# Mutating a minibinder against an archaeal MoaD/ThiS family protein

A phenylalanine juts from a strand of the target, an archaeal MoaD/ThiS family protein, forming a nonpolar patch with a tyrosine amid charged neighbors. A helical minibinder of 70 residues is modelled against this surface. None of these binders has been made or assayed; all structures and outcomes are computed.

Target sequence: MKVRIEFYATLREKYGKSIEVECDSTLRGAFMAAAEKLGKDFLKEVFDERGNFRDDRIITVNGRNIKDEMIEKLSENARIAVFPPVAGG

Starting binder: MSKKEIIKIVEKAVKKYLKENGNKPLSESELFEFVMDVLDESGYIMDFLKHFSGGKMESFIKELKKKLQQ

Co-folded model of the target and the binder:
């Protein structure tokens, strides 16, 4: 399926405004597909060292924070937004 | 930048957009994307995230939609 990953703030400067990827229907699959286009270092922006989604930054699907809502399956043309960490002065 | 100043910037931009587009209402997802683009282009997106992280961001978009599209 096709989904879009949007980047904001310093991530937008690093990776551009957005990319479209073909993936399975999972958020993990979308990020893995994105890493194939962007490089393996991208995975550090979205996964911790254990392979879990990072919780020190905001990741949204269709404007809804994944921390507040269980995202089991992506829809076709889902919009995923990734933001850099806020705390960390 | 204060929370109040950020809200004013966002409200002004949304009002302008709606006026320019025949007051066609935006969905929550469309409004979210528009607001994030405005904040990123203005350079205030990190200040916004400091004030509206977690569930506060979603609540802000819902309140904004209700306030400005009614």
């Amino acid at each position: 399926m096709k989904v879009r990953i949007e980047f904001y703030a310093t991530l937008r400067e690093k990776y551009g405004k957005s990319i479209e990827v073909e993936c399975d229907s999972t958020l993990r699959g979308a990020f893995m597909a994105a890493a194939e286009k962007l490089g393996k270092d991208f995975l550090k922006e979205v996964f911790d060292e254990r392979g879990n989604f990072r919780d020190d930054r905001i990741i949204t699907v269709n404007g809804r924070n994944i921390k507040d809502e269980m995202i089991e399956k992506l829809s076709e043309n889902a919009r995923i937004a990734v933001f850099p960490p806020v705390a960390g002065g | 930048m204060s929370k109040k100043e950020i809200i004013k910037i966002v409200e002004k931009a949304v009002k302008k957009y709606l006026k320019e587009n025949g007051n066609k209402p935006l969905s929550e997802s469309e409004l979210f994307e528009f607001v994030m683009d405005v904040l990123d282009e203005s350079g205030y997106i990190m200040d916004f995230l400091k004030h509206f992280s977690g569930g506060k961001m979603e609540s802000f978009i819902k309140e904004l939609k209700k306030k400005l599209q009614q």

Each mutant is built from, and compared with, the best design so far. Mutated residues always belong to the binder.

## Leu26 to Val, Ile45 to Leu, Gly55 to Ser, Glu58 to Phe

Problem. Ile45 touches target Tyr8, Ala9 and Phe83, Gly55's backbone hydrogen-bonds to target Asp68, and Glu58 pairs with target Arg64. Leu26 has no steady contact. Do these replacements help?

Solution. Predicted binding is weaker, so the start stays. Phe58 trades the salt bridge for packing around target Arg64, Leu45 loses target Ala9, and binder Lys50 leaves target Val86. No single cause is isolated.

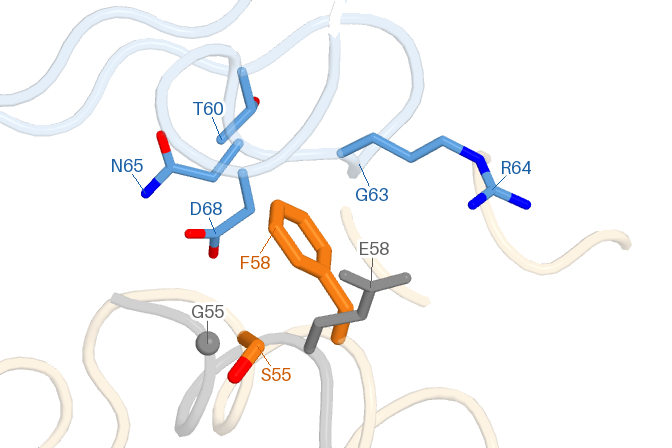
Glu58 to Phe and Gly55 to Ser, with old side chains gray, new ones orange, and target residues including Arg64 and Asp68 blue. Only one of the repeated predictions is pictured each time, with dashes for its possible hydrogen bonds; the discussion ignores those that don't recur across predictions.

## Tyr17 to Phe, Glu30 to Asp, Glu33 to His, Gly55 to Ser

Problem. Glu33, on helix 2, pairs with target Arg79 but lies near target Glu6. Gly55 bonds to target Asp68, while Tyr17 and Glu30 lack steady partners. What follows?

Solution. The mutant scores above the start and is carried forward. His33 hydrogen-bonds to target Glu6, Asp30 takes over the salt bridge, and Ser55 only grazes target Asp68. Removing repulsion between acids while retaining the bridge plausibly helps.

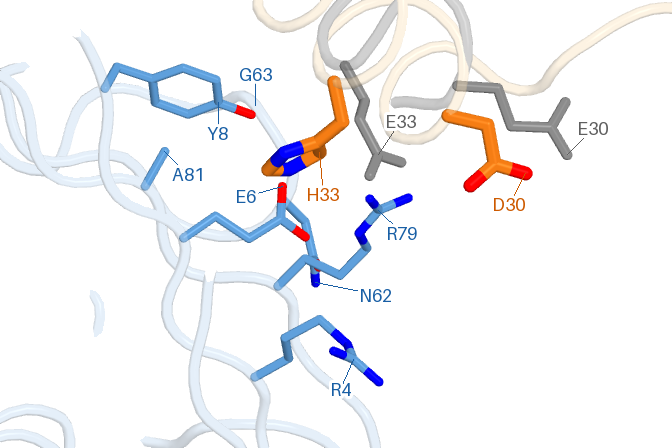
Glu33 to His and Glu30 to Asp beside target Glu6 and Arg79.

## Gly54 to Asn, Glu58 to Lys

Problem. Loop residue Gly54 brushes target Asn65 and Asp68. Glu58 now bonds to the former's backbone, near the latter's negative charge. Does charge reversal pay?

Solution. Predicted binding is about the same, and neither mutation is kept. Asn54 hydrogen-bonds to target Asn65 and Lys58 pairs with target Glu69, perhaps merely replacing what is lost.

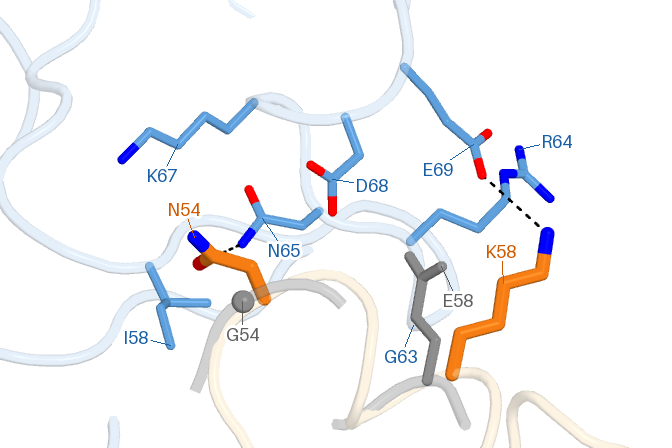
Glu58 to Lys and Gly54 to Asn near target Asn65 and Glu69.

## Ser27 to Asp, Lys56 to Glu, Glu58 to Phe

Problem. Of these, only Glu58, on helix 4, has steady contacts, bonding to target Asn65 near target Asp68. How does this combination fare?

Solution. It outperforms the best design so far in silico and replaces it. Phe58 rests against target Gly63 and Arg64, probably exchanging repulsion for packing. Phe58 also appears in the first, weaker mutant, so accompanying mutations matter.

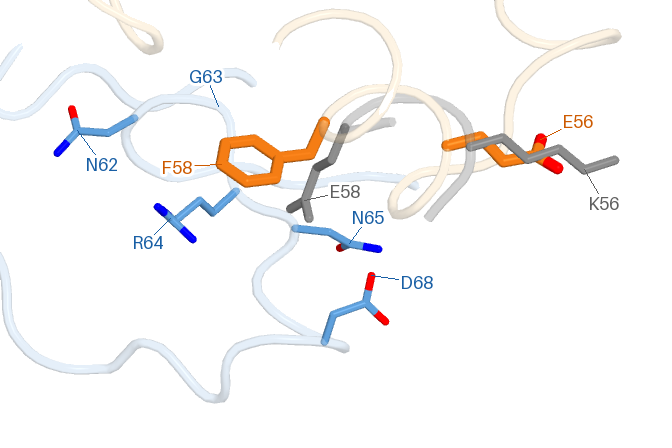
Glu58 to Phe and Lys56 to Glu with target Gly63 and Arg64.

## Ile45 to Leu, Ser55 to Gly, Phe58 to Tyr, Glu63 to Ala

Problem. Ile45 now touches target Ala9, Ser55 hydrogen-bonds to target Asp68, and Phe58 covers target Gly63 and Arg64. Glu63 has no partner. What changes?

Solution. The mutant scores about level and is set aside. Leu45 meets target Tyr8 and Phe83, Gly55 bonds through its backbone, and Tyr58 packs against and hydrogen-bonds to target Arg64. These exchanges may balance.

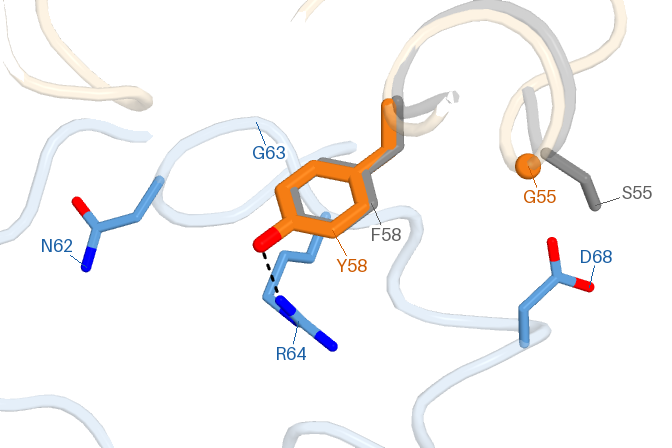
Phe58 to Tyr and Ser55 to Gly beside target Arg64 and Asp68.

## Glu28 to Gly, Ile45 to Leu

Problem. Glu28 grazes target Arg64, and Ile45, on helix 3, touches target Ala9. What does replacing both do?

Solution. The pair is predicted to impair binding. Leu45 again favors target Tyr8 and Phe83. Since the previous mutant tolerates that shift, glycine loosening helix 2 is a possible cause.

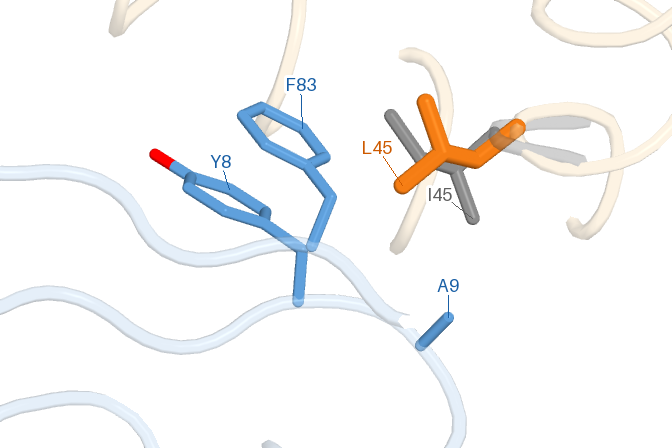
Ile45 to Leu among target Tyr8, Ala9 and Phe83.

## Ile45 to Met, Ser55 to Gly, Phe58 to Leu

Problem. The old residues contact target Ala9, Asp68, and Gly63 with Arg64, respectively. How do the substitutes compare?

Solution. Predicted binding hardly moves, and nothing is kept. Leu58 makes only glancing contact, but Met45 reaches target Tyr8 and Phe83 and binder Leu49 gains target Pro84, possibly compensating.

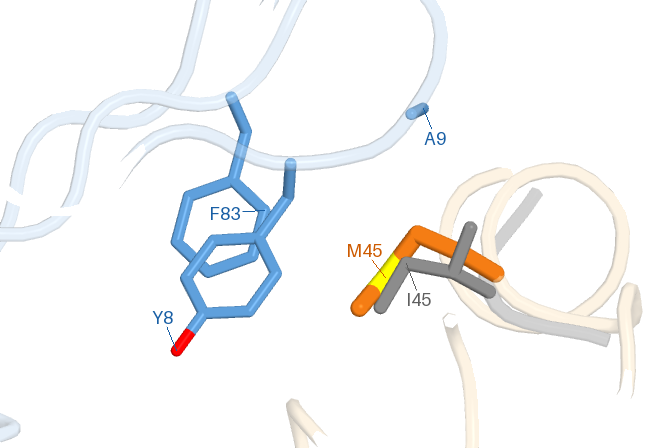
Ile45 to Met among target Tyr8, Ala9 and Phe83.

## Asp40 to Tyr, Met46 to Ile

Problem. Asp40 forms a salt bridge with target Arg12, hydrogen-bonds to the backbone of target Ala9, and touches target Tyr8. Met46 lies against target Ala9 and Val86. Does a ring suit this spot?

Solution. Predicted binding is far weaker, and the binder cannot be placed reliably. Tyrosine probably cannot reproduce the small acid's polar contacts, though Ile46 may contribute.

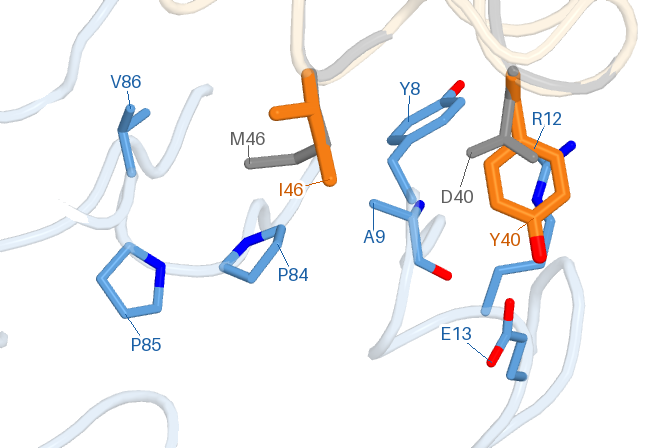
Asp40 to Tyr and Met46 to Ile, overlaid on the earlier pose near target Arg12 and Val86.

## Ser29 to Tyr, Phe32 to Val, Ser55 to His

Problem. Ser29 and Ser55 hydrogen-bond to target Asn62 and Asp68, respectively, while Phe32 covers target Thr60, Gly63 and Phe83. What does redistributing bulk do?

Solution. The mutant scores far below the best design so far, with no dependable docking. Enlarged side chains may crowd the serines' sites, while valine may leave a gap.

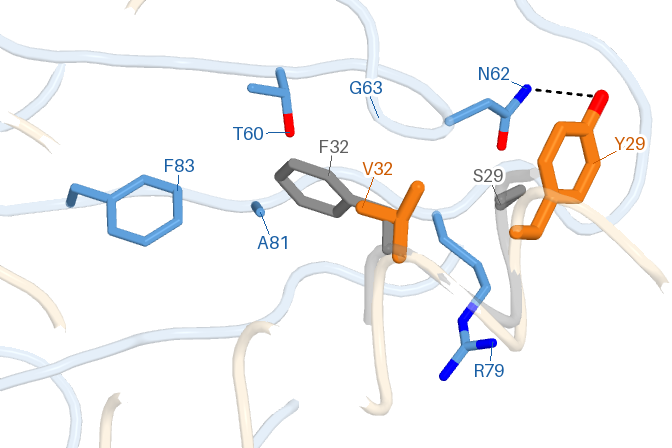
Ser29 to Tyr and Phe32 to Val near target Asn62 and Phe83.

## Asp30 to Ser, Phe32 to Ile, His33 to Gln, Leu49 to His

Problem. Asp30 pairs with target Arg79, His33 bonds to target Glu6 and Tyr8, and Phe32 and Leu49 both touch target Phe83. What is expected?

Solution. It underperforms badly in silico, and its placement is uncertain. Losing a salt bridge and putting polar histidine on a nonpolar patch are both plausible costs.

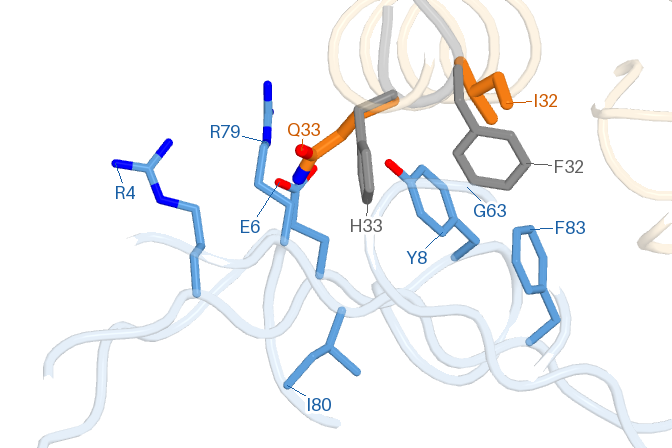
His33 to Gln and Phe32 to Ile, overlaid on the earlier pose near target Glu6 and Phe83.

## His33 to Arg, Met36 to Trp, Gly54 to Trp, Ser55 to His

Problem. His33 sits against target Glu6 and Arg79, Met36 against target Tyr8 and Phe83, and Gly54 and Ser55 beside target Asp68. Do larger residues help?

Solution. They are predicted to impair binding severely, leaving no trustworthy arrangement. The tryptophans may not fit, and Arg33 could repel target Arg79.

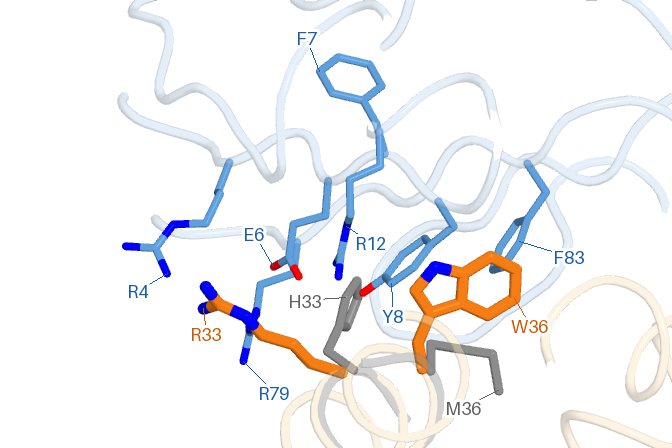
His33 to Arg and Met36 to Trp, overlaid on the earlier pose near target Tyr8 and Arg79.

## Leu26 to Val, Lys62 to Leu

Problem. Neither Leu26, in a loop, nor Lys62, on helix 4, steadily touches the target. Can they matter?

Solution. Predicted binding is stronger, and both mutations are kept. Neither new residue makes steady contact. Binder Phe32 even loses target Thr60 and Phe83, and binder Met57 loses target Ile58. The contacts do not explain the gain.

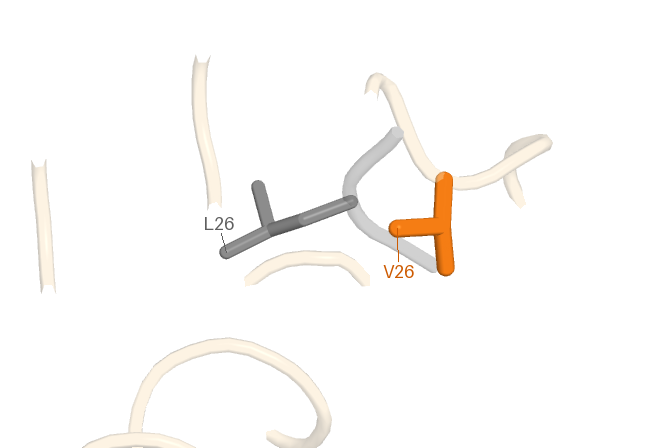
Leu26 to Val, with no target residue close enough to draw.

## Asp37 to Phe, Asp40 to Trp

Problem. Both acids pair with target Arg12, although Asp37 also lies near target Glu6. Can aromatic rings do better?

Solution. The mutant scores far lower and has no reliable placement. Removing both salt bridges to the arginine likely outweighs any relief from repulsion.

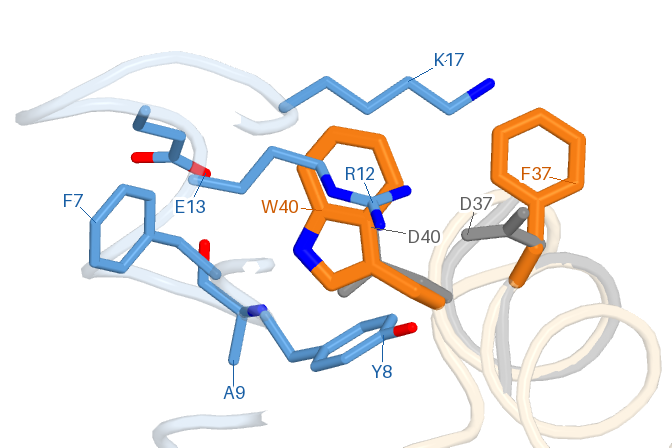
Asp40 to Trp and Asp37 to Phe, overlaid on the earlier pose near target Tyr8 and Arg12.

## Ser29 to Tyr, Asp40 to Phe, Met46 to Tyr, Gly54 to Tyr

Problem. Ser29 bonds to target Asn62, Asp40 to target Ala9 and Arg12. Met46 touches target Ala9, Pro84 and Val86, and Gly54 skims target Ile58 and Asn65. What do rings bring?

Solution. Predicted binding is much weaker, with the complex poorly defined. Losing Asp40 is again a suspect, alongside crowding.

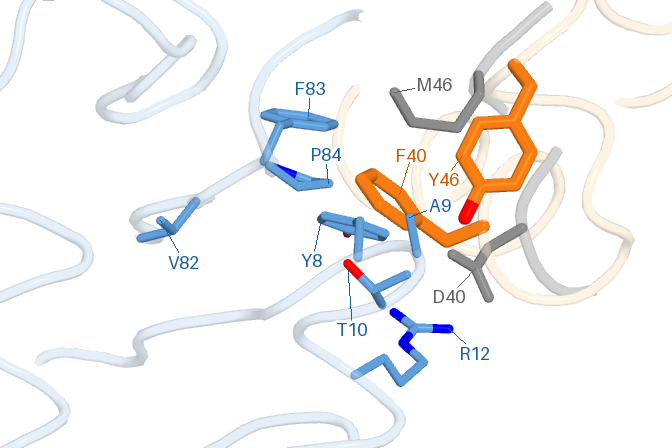
Asp40 to Phe and Met46 to Tyr, overlaid on the earlier pose near target Arg12 and Pro84.

## Lys8 to Ala, Glu28 to Asp, Ser59 to Lys

Problem. None of these helical positions has a lasting target contact. What happens?

Solution. Predicted binding is essentially unchanged, presumably because the replacements also lack partners. None is kept.

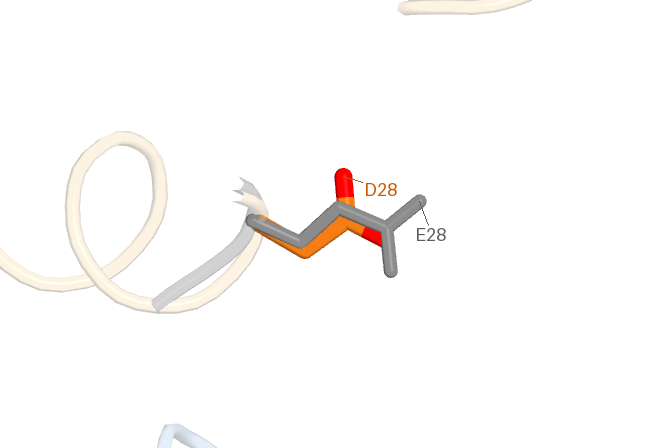
Glu28 to Asp, with no target residue within drawing range.

## Val10 to Ala, His33 to Asp, Phe58 to Glu

Problem. His33 bonds to target Glu6 and Tyr8, Phe58 covers target Gly63 and Arg64, and Val10 is outside the interface. With target arginines nearby, do acids fit?

Solution. The mutant greatly underperforms in silico. Asp33 pairs with target Arg79 but sits near target Glu6, Glu58 scarcely makes contact, and binder Ser29 loses target Asn62. Repulsion and lost packing probably outweigh the new bridge.

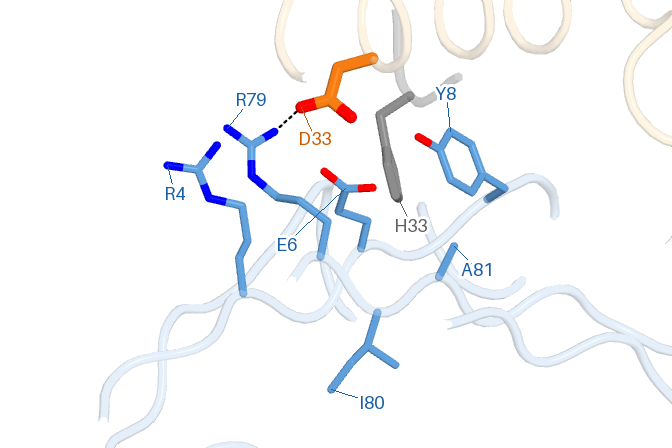
His33 to Asp beside target Glu6, Tyr8 and Arg79.

## Asp30 to Glu, His33 to Glu, Ser55 to Gly, Phe58 to Glu

Problem. The current residues engage target Arg79, Glu6, Asp68 and Arg64, respectively. What does restoring the starting residues do?

Solution. The reversal is predicted to impair binding sharply. Glu30 loses the salt bridge, Gly55 loses the hydrogen bond, and Glu58 touches only target Gly63. Glu33 reaches target Arg4 but lies near target Glu6, again suggesting repulsion.

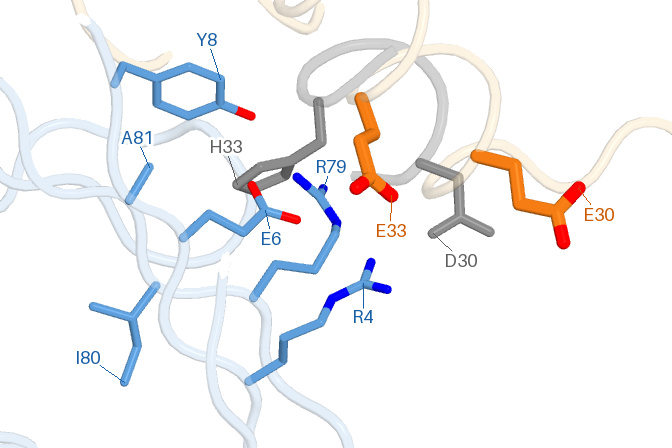
His33 to Glu and Asp30 to Glu near target Arg4, Glu6 and Arg79.

## Met46 to Phe, Leu49 to Phe, Gly54 to Tyr, Met57 to Thr

Problem. Met46, Leu49 and Met57 together cover target Ala9, Phe83, Pro84 and Val86, while Gly54 skims target Ile58 and Asn65. Does repacking help?

Solution. The mutant scores far below the best design so far. Phe46 keeps its partners and Tyr54 packs more closely, but Phe49 loses target Val86 and Thr57 loses target Phe83. Rigid rings may fit this patch less well than flexible chains.

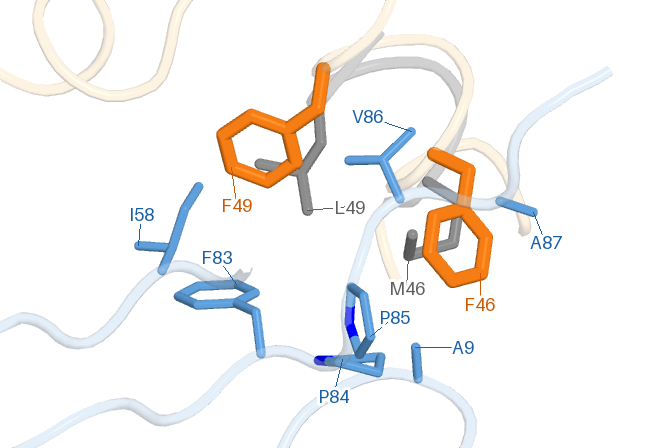
Met46 to Phe and Leu49 to Phe beside target Phe83, Pro84 and Val86.

## The resulting design

The overall best scores far above the start. It carries Tyr17 to Phe, Leu26 to Val, Ser27 to Asp, Glu30 to Asp, Glu33 to His, Gly55 to Ser, Lys56 to Glu, Glu58 to Phe and Lys62 to Leu, and its interface is confidently predicted.

Final binder: MSKKEIIKIVEKAVKKFLKENGNKPVDESDLFHFVMDVLDESGYIMDFLKHFSGSEMFSFILELKKKLQQ

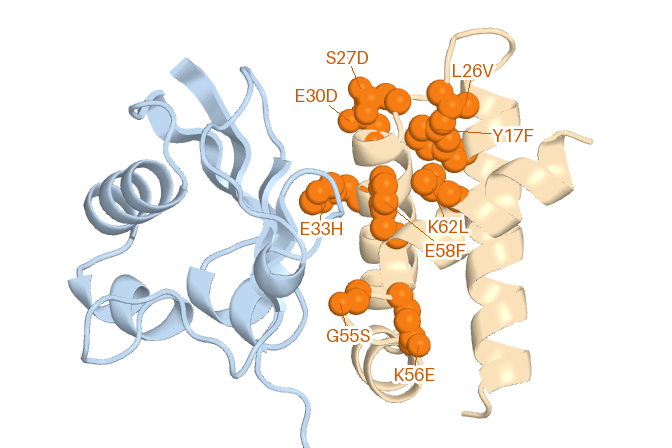
The final complex, with the target pale blue, the binder pale orange, and side chains differing from the start as orange spheres.

Because mutations come in groups, preferences at single positions remain inferences. On binder helix 2, the predictions favor precise polar partners: Ser29 for target Asn62, Asp30 for target Arg79, His33 for target Glu6 and Tyr8, and Asp37 and Asp40 for target Arg12.

Over target Tyr8, Phe83 and Val86, they favor the binder's nonaromatic, hydrophobic Met36, Ile45, Met46, Leu49 and Met57. Binder Phe32 and Phe58 lie against target Gly63, with some latitude at binder positions 45, 55 and 58. The predictions argue against acids at binder positions 33 and 58, rings replacing Ser29 or Asp40, a smaller residue at 32, and adding several bulky side chains at once.